Fitting a nanobody to a bacterial periplasmic protein

How can one binder accommodate a helix bearing both charged and oily side chains, and a neighboring strand whose backbone offers hydrogen bonds? That is the chemical problem at this site on the target, a periplasmic protein from Pseudomonadota. All structures and binding outcomes here are computed rather than measured.

Target sequence: MNIRTAFALCAIALSAAAAAYAKEIKIDANNTPYSEADAQKLAATAVGMGVKEPISLNGGSGSITVSGSSATQCVFKVGNGGALQIQGLNCK

Starting nanobody: QVQLQESGGGLVQAGGSLRLSCAASRSDFRLALVNWYRQPPGMQRELVATIVSLDRISYADSVKGRFTISRDRARNTVYLQMNSLKPEDTGVYYCNALLRRPGRGSAYSYWGQGTQVTVSS

Numbering runs sequentially along each chain, without an antibody scheme. Each trial edits the parent sequence, meaning the best design so far. Edited residues always belong to the nanobody, whose binding loops are CDR1, CDR2 and CDR3.

Trial 1. Ser58 in CDR2 has no lasting contact with the target. True or false: relative to the parent sequence, Ser58 to Tyr would favor binding?

Prediction: True, and the edit is kept. Tyr58 rests against target Lys41, while binder Leu33 loses its packing there. The ring probably reaches the hydrocarbon stem of the lysine, which serine is too short to do.

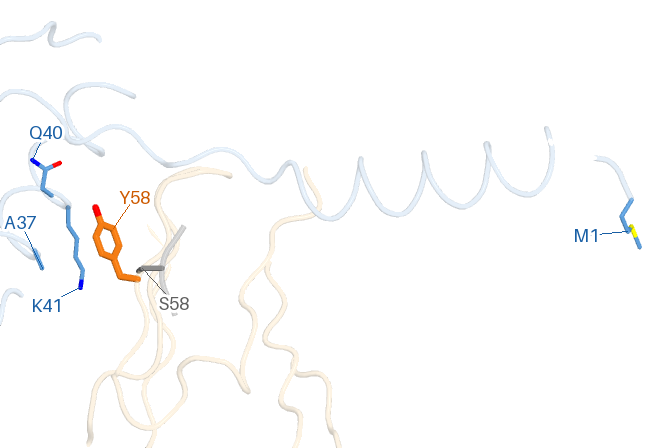
Ser58 to Tyr, with the old side chain gray, the new one orange, and target residues including Ala37, Gln40 and Lys41 blue. Only one of the repeated predictions is pictured each time, with dashes for its possible hydrogen bonds; the text goes by what most predictions agree on, which may be fewer bonds.

Trial 2. Pro102 in CDR3 has no regular partner on the target. After Pro102 to Asp, does the binder attach better than before?

Prediction: No, about as before, so Pro102 stays. Aspartate finds no partner either, which may explain why such different chemistry matters so little.

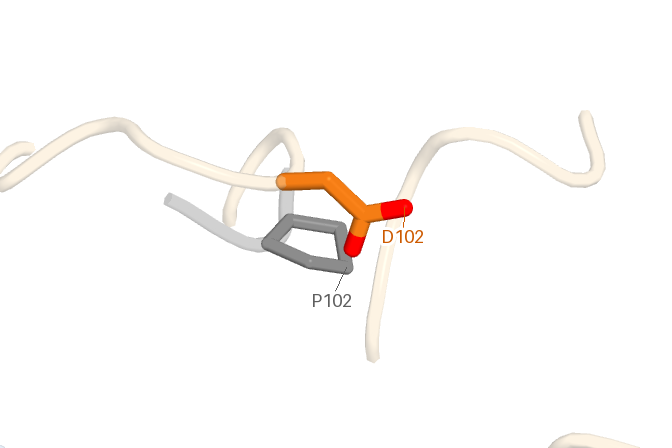
Pro102 to Asp, with no target residue near enough to draw.

Trial 3. Tyr58 lies against target Lys41. How does the Tyr58 to Asp variant bind compared with the parent sequence?

Prediction: It binds more weakly, and Tyr58 remains. Asp58 makes no lasting contact. Binder Leu33 returns to Lys41, and binder Arg56 loses its packing on target Ile25. From this position, covering the lysine seems more useful than offering it an opposite charge on a short side chain.

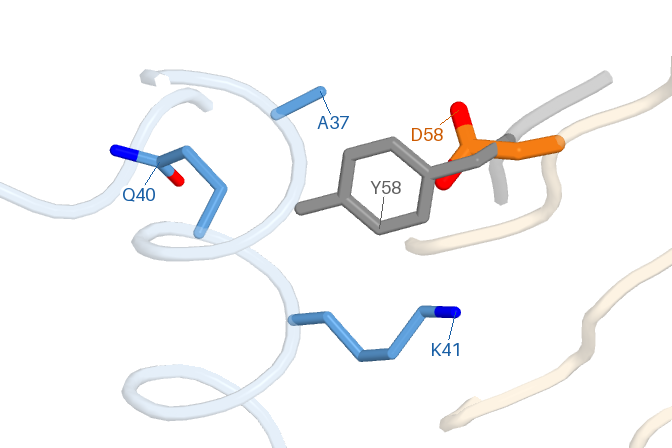
Tyr58 to Asp, with target Ala37, Gln40 and Lys41.

Trial 4. Ala107 in CDR3 touches target Leu89 and shares a backbone hydrogen bond with it. True or false: Ala107 to His would favor binding?

Prediction: False; it would strongly disfavor binding in this parent sequence, which keeps Ala107. No reliable arrangement of the complex emerges, so contacts cannot explain the loss. The larger ring may be hard to accommodate in its present surroundings.

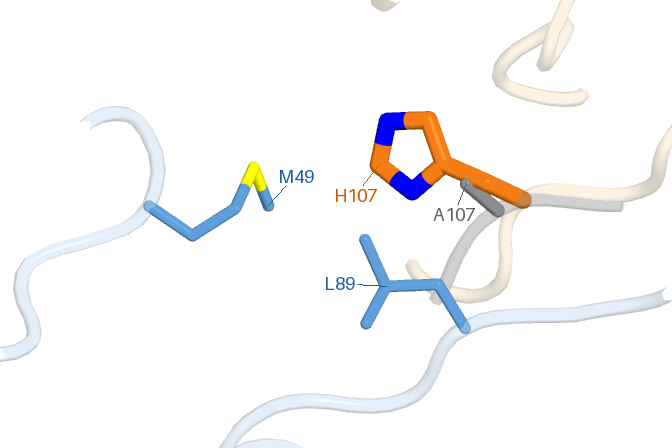
Ala107 to His, with target Met49 and Leu89.

Trial 5. Ser106 in CDR3 hydrogen-bonds to target Asn90. Does Ser106 to Gly make the binder attach better?

Prediction: No, it attaches far less well, and Ser106 stays. The variant cannot be placed on the target with confidence. Glycine removes the hydroxyl and frees the backbone, and either change could unsettle the pairing with the target strand.

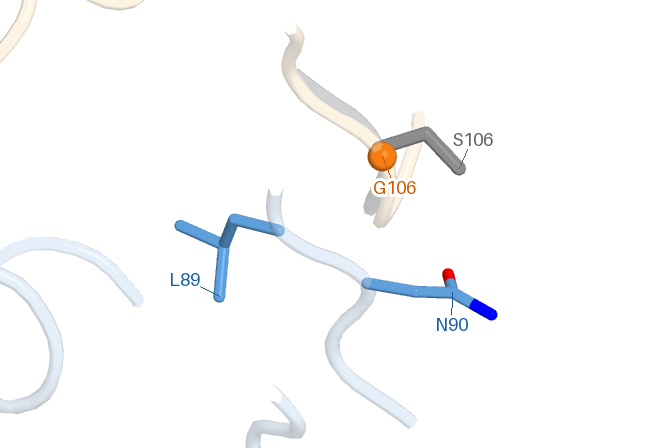
Ser106 to Gly, with target Leu89 and Asn90.

Trial 6. Asp55 in CDR2 just grazes target Ala22. How does binding of the Asp55 to Gly variant compare with that of the parent sequence?

Prediction: It is weaker, so the edit is dropped. Gly55 has no lasting contact, although binder Leu54 now meets target Val47. The contacts do not readily explain the loss; aspartate may help hold the loop in shape.

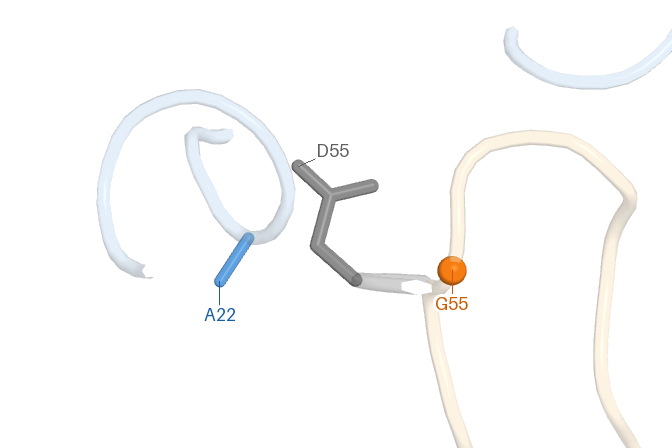
Asp55 to Gly, with target Ala22.

Trial 7. Leu98 in CDR3 nestles against target Ile86 and Gly88. True or false: Leu98 to Phe would favor binding?

Prediction: False; it would greatly disfavor binding, and Leu98 is retained. The complex has no dependable geometry. A broad, rigid ring is plausibly too bulky this close to the target strand.

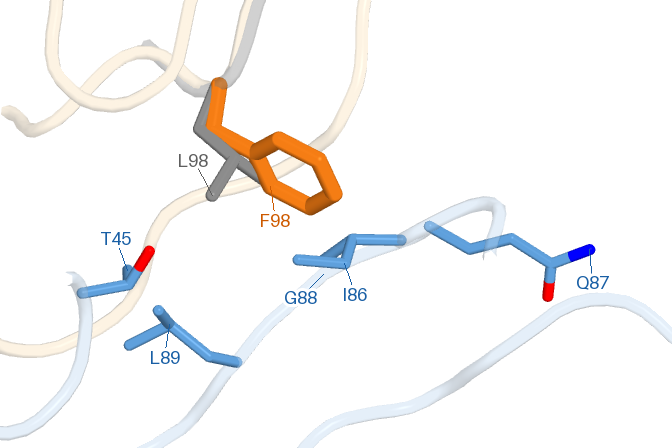
Leu98 to Phe, laid onto the pose of the parent sequence, with target Thr45, Ile86, Gln87, Gly88 and Leu89.

Trial 8. Gly105 in CDR3 pairs its backbone with that of target Cys91. After Gly105 to Arg, does the binder attach better?

Prediction: Yes, it attaches better, and Arg105 is carried forward. The backbone hydrogen bond survives, and the new side chain lies against Cys91. The gain probably comes from adding packing where glycine offers none.

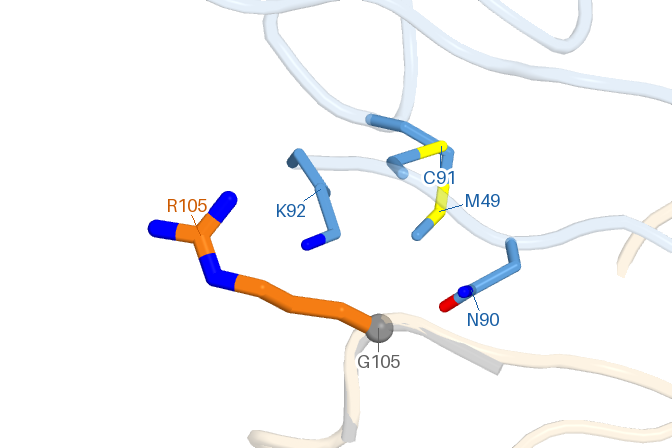
Gly105 to Arg, with target Met49, Asn90, Cys91 and Lys92.

Trial 9. Leu98 now contacts target Ile86, Gly88 and Leu89. How does the Leu98 to Met variant bind compared with the parent sequence?

Prediction: It binds more weakly, so Leu98 stays. Methionine touches the same residues, leaving the difference unexplained by contacts alone. Branched leucine may fit more snugly and give up less freedom on binding.

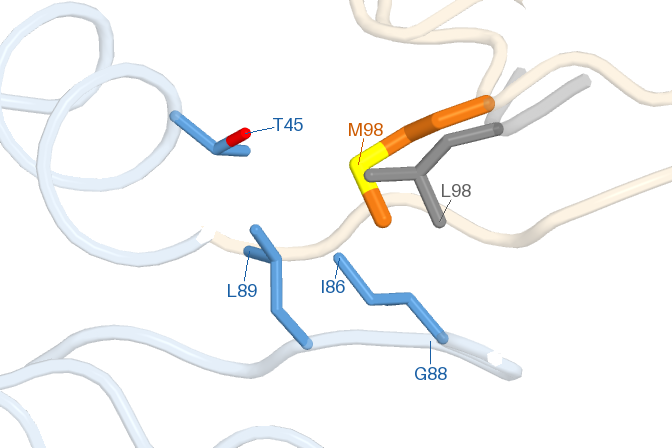
Leu98 to Met, with target Thr45, Ile86, Gly88 and Leu89.

Trial 10. Ala32 in CDR1 does not consistently reach the target. True or false: Ala32 to Leu would favor binding?

Prediction: True, and Leu32 joins the parent sequence. It brushes target Met49 and Leu89. These contacts are light, but the longer nonpolar side chain may help shield this oily patch from water.

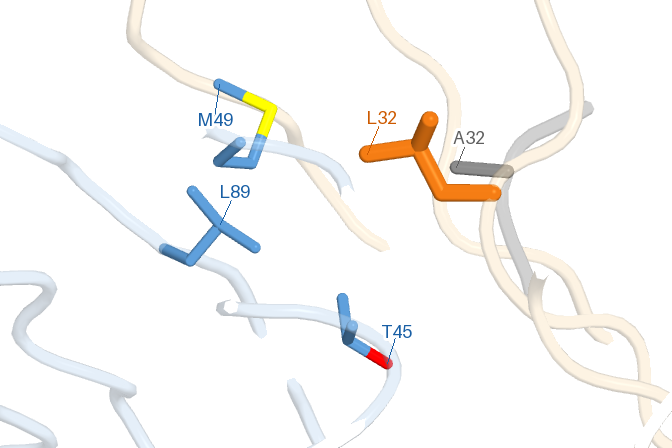
Ala32 to Leu, with target Thr45, Met49 and Leu89.

Trial 11. Ser106 now rests against target Asn90. Does the binder attach better after Ser106 to Thr?

Prediction: No, about as before, and serine is retained. Threonine also rests against Asn90. Unlike glycine, it preserves a small side chain with a hydroxyl, which appears to be enough here.

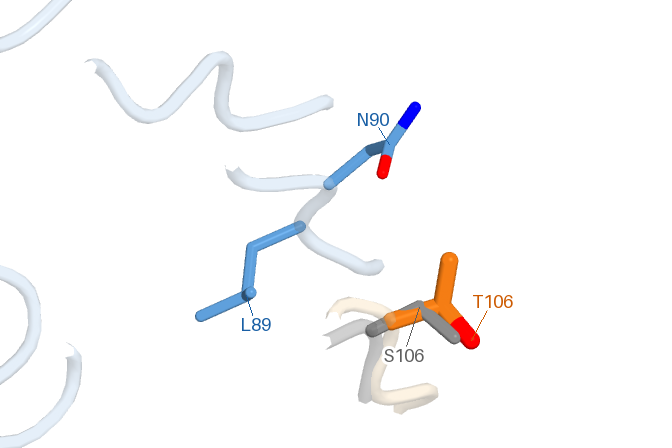
Ser106 to Thr, with target Leu89 and Asn90.

Trial 12. Thr50 in CDR2 lies against target Lys41 and hydrogen-bonds to it. How does the Thr50 to Pro variant bind relative to the parent sequence?

Prediction: It binds far more weakly and is discarded. Pro50 only skims Lys41, and the nanobody shifts. Binder Tyr58 leaves Lys41, and binder Arg56 loses its hydrogen bond to the backbone of target Lys23. Binder Leu33 gains packing on target Lys41 and Ile86, and binder Asn35 bonds to Lys41, but these do not compensate. Proline lacks both the hydroxyl and a backbone NH, so it probably distorts the local structure as well as removing a bond.

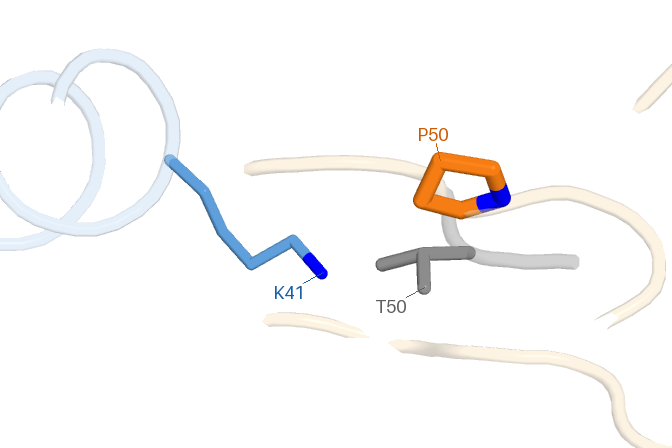
Thr50 to Pro, with target Lys41.

Trial 13. Leu33 in CDR1 lightly touches target Lys41, Thr45 and Ile86. True or false: Leu33 to Ala would favor binding?

Prediction: False; it would disfavor binding, so Leu33 stays. Alanine grazes only Thr45, and target Lys41 loses its hydrogen bond with binder Thr50 and its packing with binder Val52. Binder Ser106 trades packing for a hydrogen bond at target Asn90. Leucine seems to support its neighbors around Lys41 despite making little direct contact.

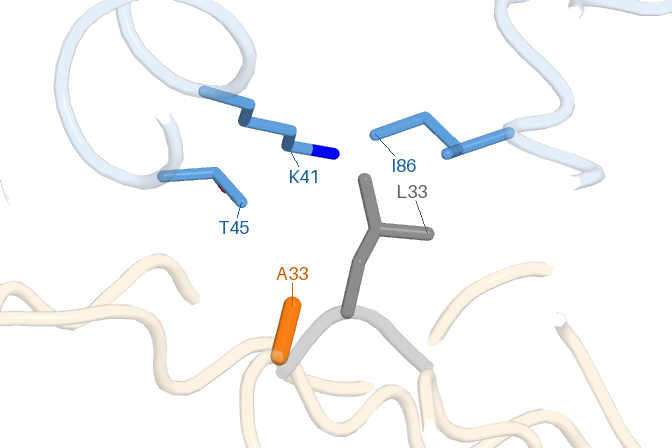
Leu33 to Ala, with target Lys41, Thr45 and Ile86.

Trial 14. Ser109 in CDR3 hydrogen-bonds to the backbone of target Ile86, and meets target Gln87 through both packing and backbone pairing. After Ser109 to Gly, does the binder attach better?

Prediction: No, it attaches less well, and Ser109 remains. Glycine keeps only the backbone bond to Gln87. Binder Val52 and Arg105 lose packing on target Lys41 and Lys92 respectively, while binder Ser106 again switches to a hydrogen bond. The serine side chain at 109 likely helps pin down this end of the paired strand.

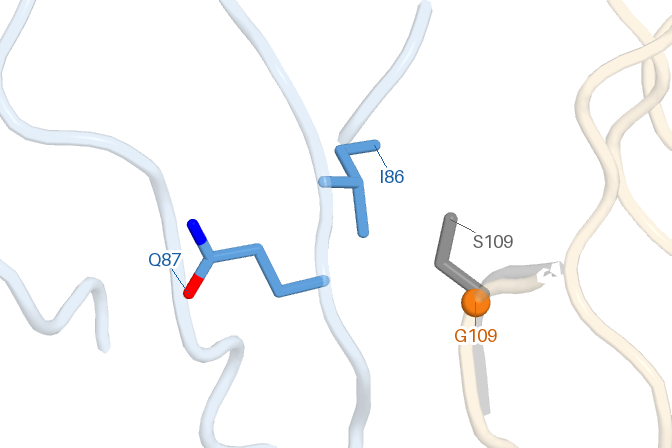
Ser109 to Gly, with target Ile86 and Gln87.

Trial 15. Tyr108 in CDR3 makes glancing contact with target Gln87 and Gly88. How does the Tyr108 to Leu variant bind by comparison?

Prediction: It binds about as the parent sequence does, and Tyr108 stays. Leucine makes the same faint contacts, though binder Arg105 comes away from target Lys92. The aromatic ring apparently contributes little.

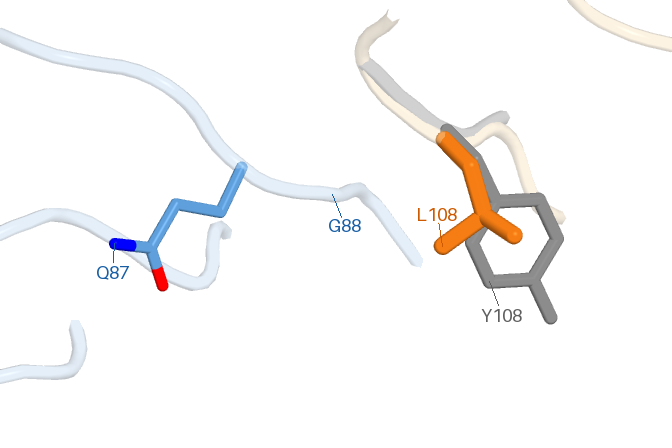
Tyr108 to Leu, with target Gln87 and Gly88.

Trial 16. Ala107 now holds target Leu89 through its backbone hydrogen bond alone. True or false: Ala107 to Val would favor binding?

Prediction: False; it would disfavor binding, and the edit is dropped. Valine keeps the bond and adds packing on target Met49 and Leu89, while binder Ser106 gains a hydrogen bond to target Asn90. However, binder Leu98 leaves target Gly88, and binder Arg105 loses its packing on target Lys92 and a hydrogen bond to the backbone of target Cys91. Valine branches right beside the backbone, which may nudge its neighbors out of place.

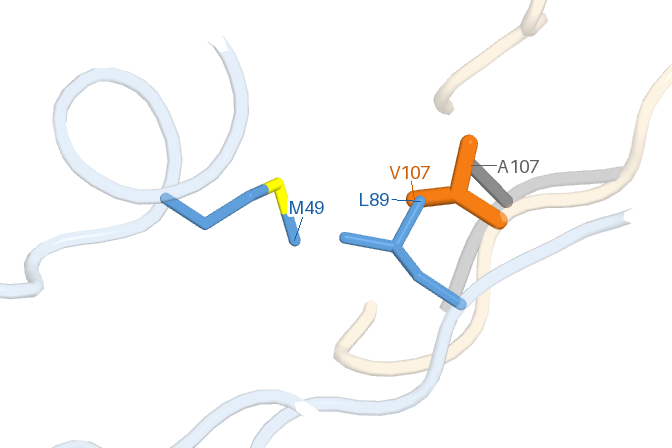
Ala107 to Val, with target Met49 and Leu89.

Trial 17. Ala107 still pairs with the backbone of target Leu89. In the current parent sequence, does Ala107 to His make the binder attach better?

Prediction: Yes, it attaches better, and His107 is kept. It preserves the backbone bond and lies against target Met49 and Leu89, while binder Leu32 settles onto Met49. Binder Ser106 exchanges packing for a hydrogen bond at target Asn90. Binder Arg105 loses packing and a hydrogen bond at target Cys91, but their backbones stay paired. Histidine branches farther out than valine, so its flat ring may suit the patch better. The same edit fares far worse in trial 4, and the two parent sequences differ only by Leu32 and Arg105. Either or both may prepare a place for the ring, but no variant separates their roles.

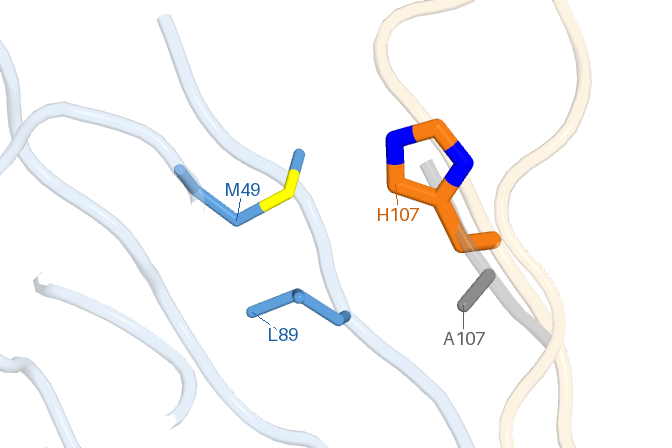
Ala107 to His, shown with target Met49 and Leu89.

The best design overall combines Ala32 to Leu, Ser58 to Tyr, Gly105 to Arg and Ala107 to His. It is predicted to bind far better than the starting nanobody, with a confidently modelled interface.

Final nanobody: QVQLQESGGGLVQAGGSLRLSCAASRSDFRLLLVNWYRQPPGMQRELVATIVSLDRIYYADSVKGRFTISRDRARNTVYLQMNSLKPEDTGVYYCNALLRRPGRRSHYSYWGQGTQVTVSS

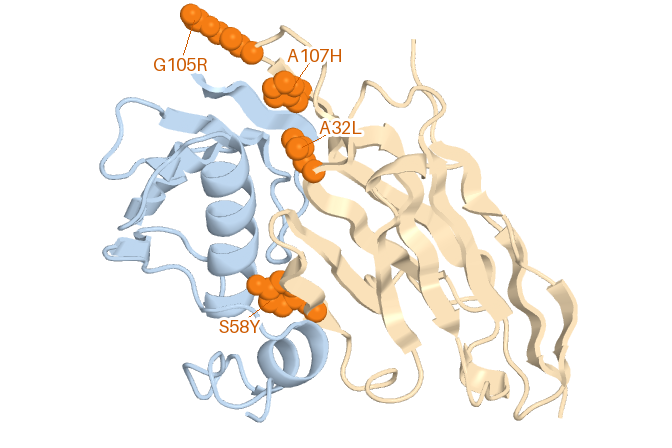
The whole final complex, with the target pale blue, the binder pale orange, and side chains that differ from the start as orange spheres.

Along the target strand, the predictions favor backbone pairing of binder positions 105, 107 and 109 with target Cys91, Leu89 and Gln87. They prefer arginine to glycine at 105, serine or threonine at 106, and serine at 109. Beside the strand, position 98 does better with leucine than with methionine and far better than with phenylalanine. The oily patch of target Met49 and Leu89 suits leucine at 32 and histidine at 107, though histidine is favored only in the design already carrying Leu32 and Arg105.

On the helix, the predictions favor surrounding target Lys41 with a hydrogen-bonding threonine at 50, an aromatic ring at 58 and a supporting leucine at 33. Binder Val52 on the helix, Arg56 at target Lys23 and Ile25, and Arg100 at target Met49 also form part of the interface, but are untested. Positions 102 and 108 tolerate the edits tried. The predictions argue against glycine at 55, 106 or 109, proline at 50, alanine at 33, aspartate at 58 and valine at 107.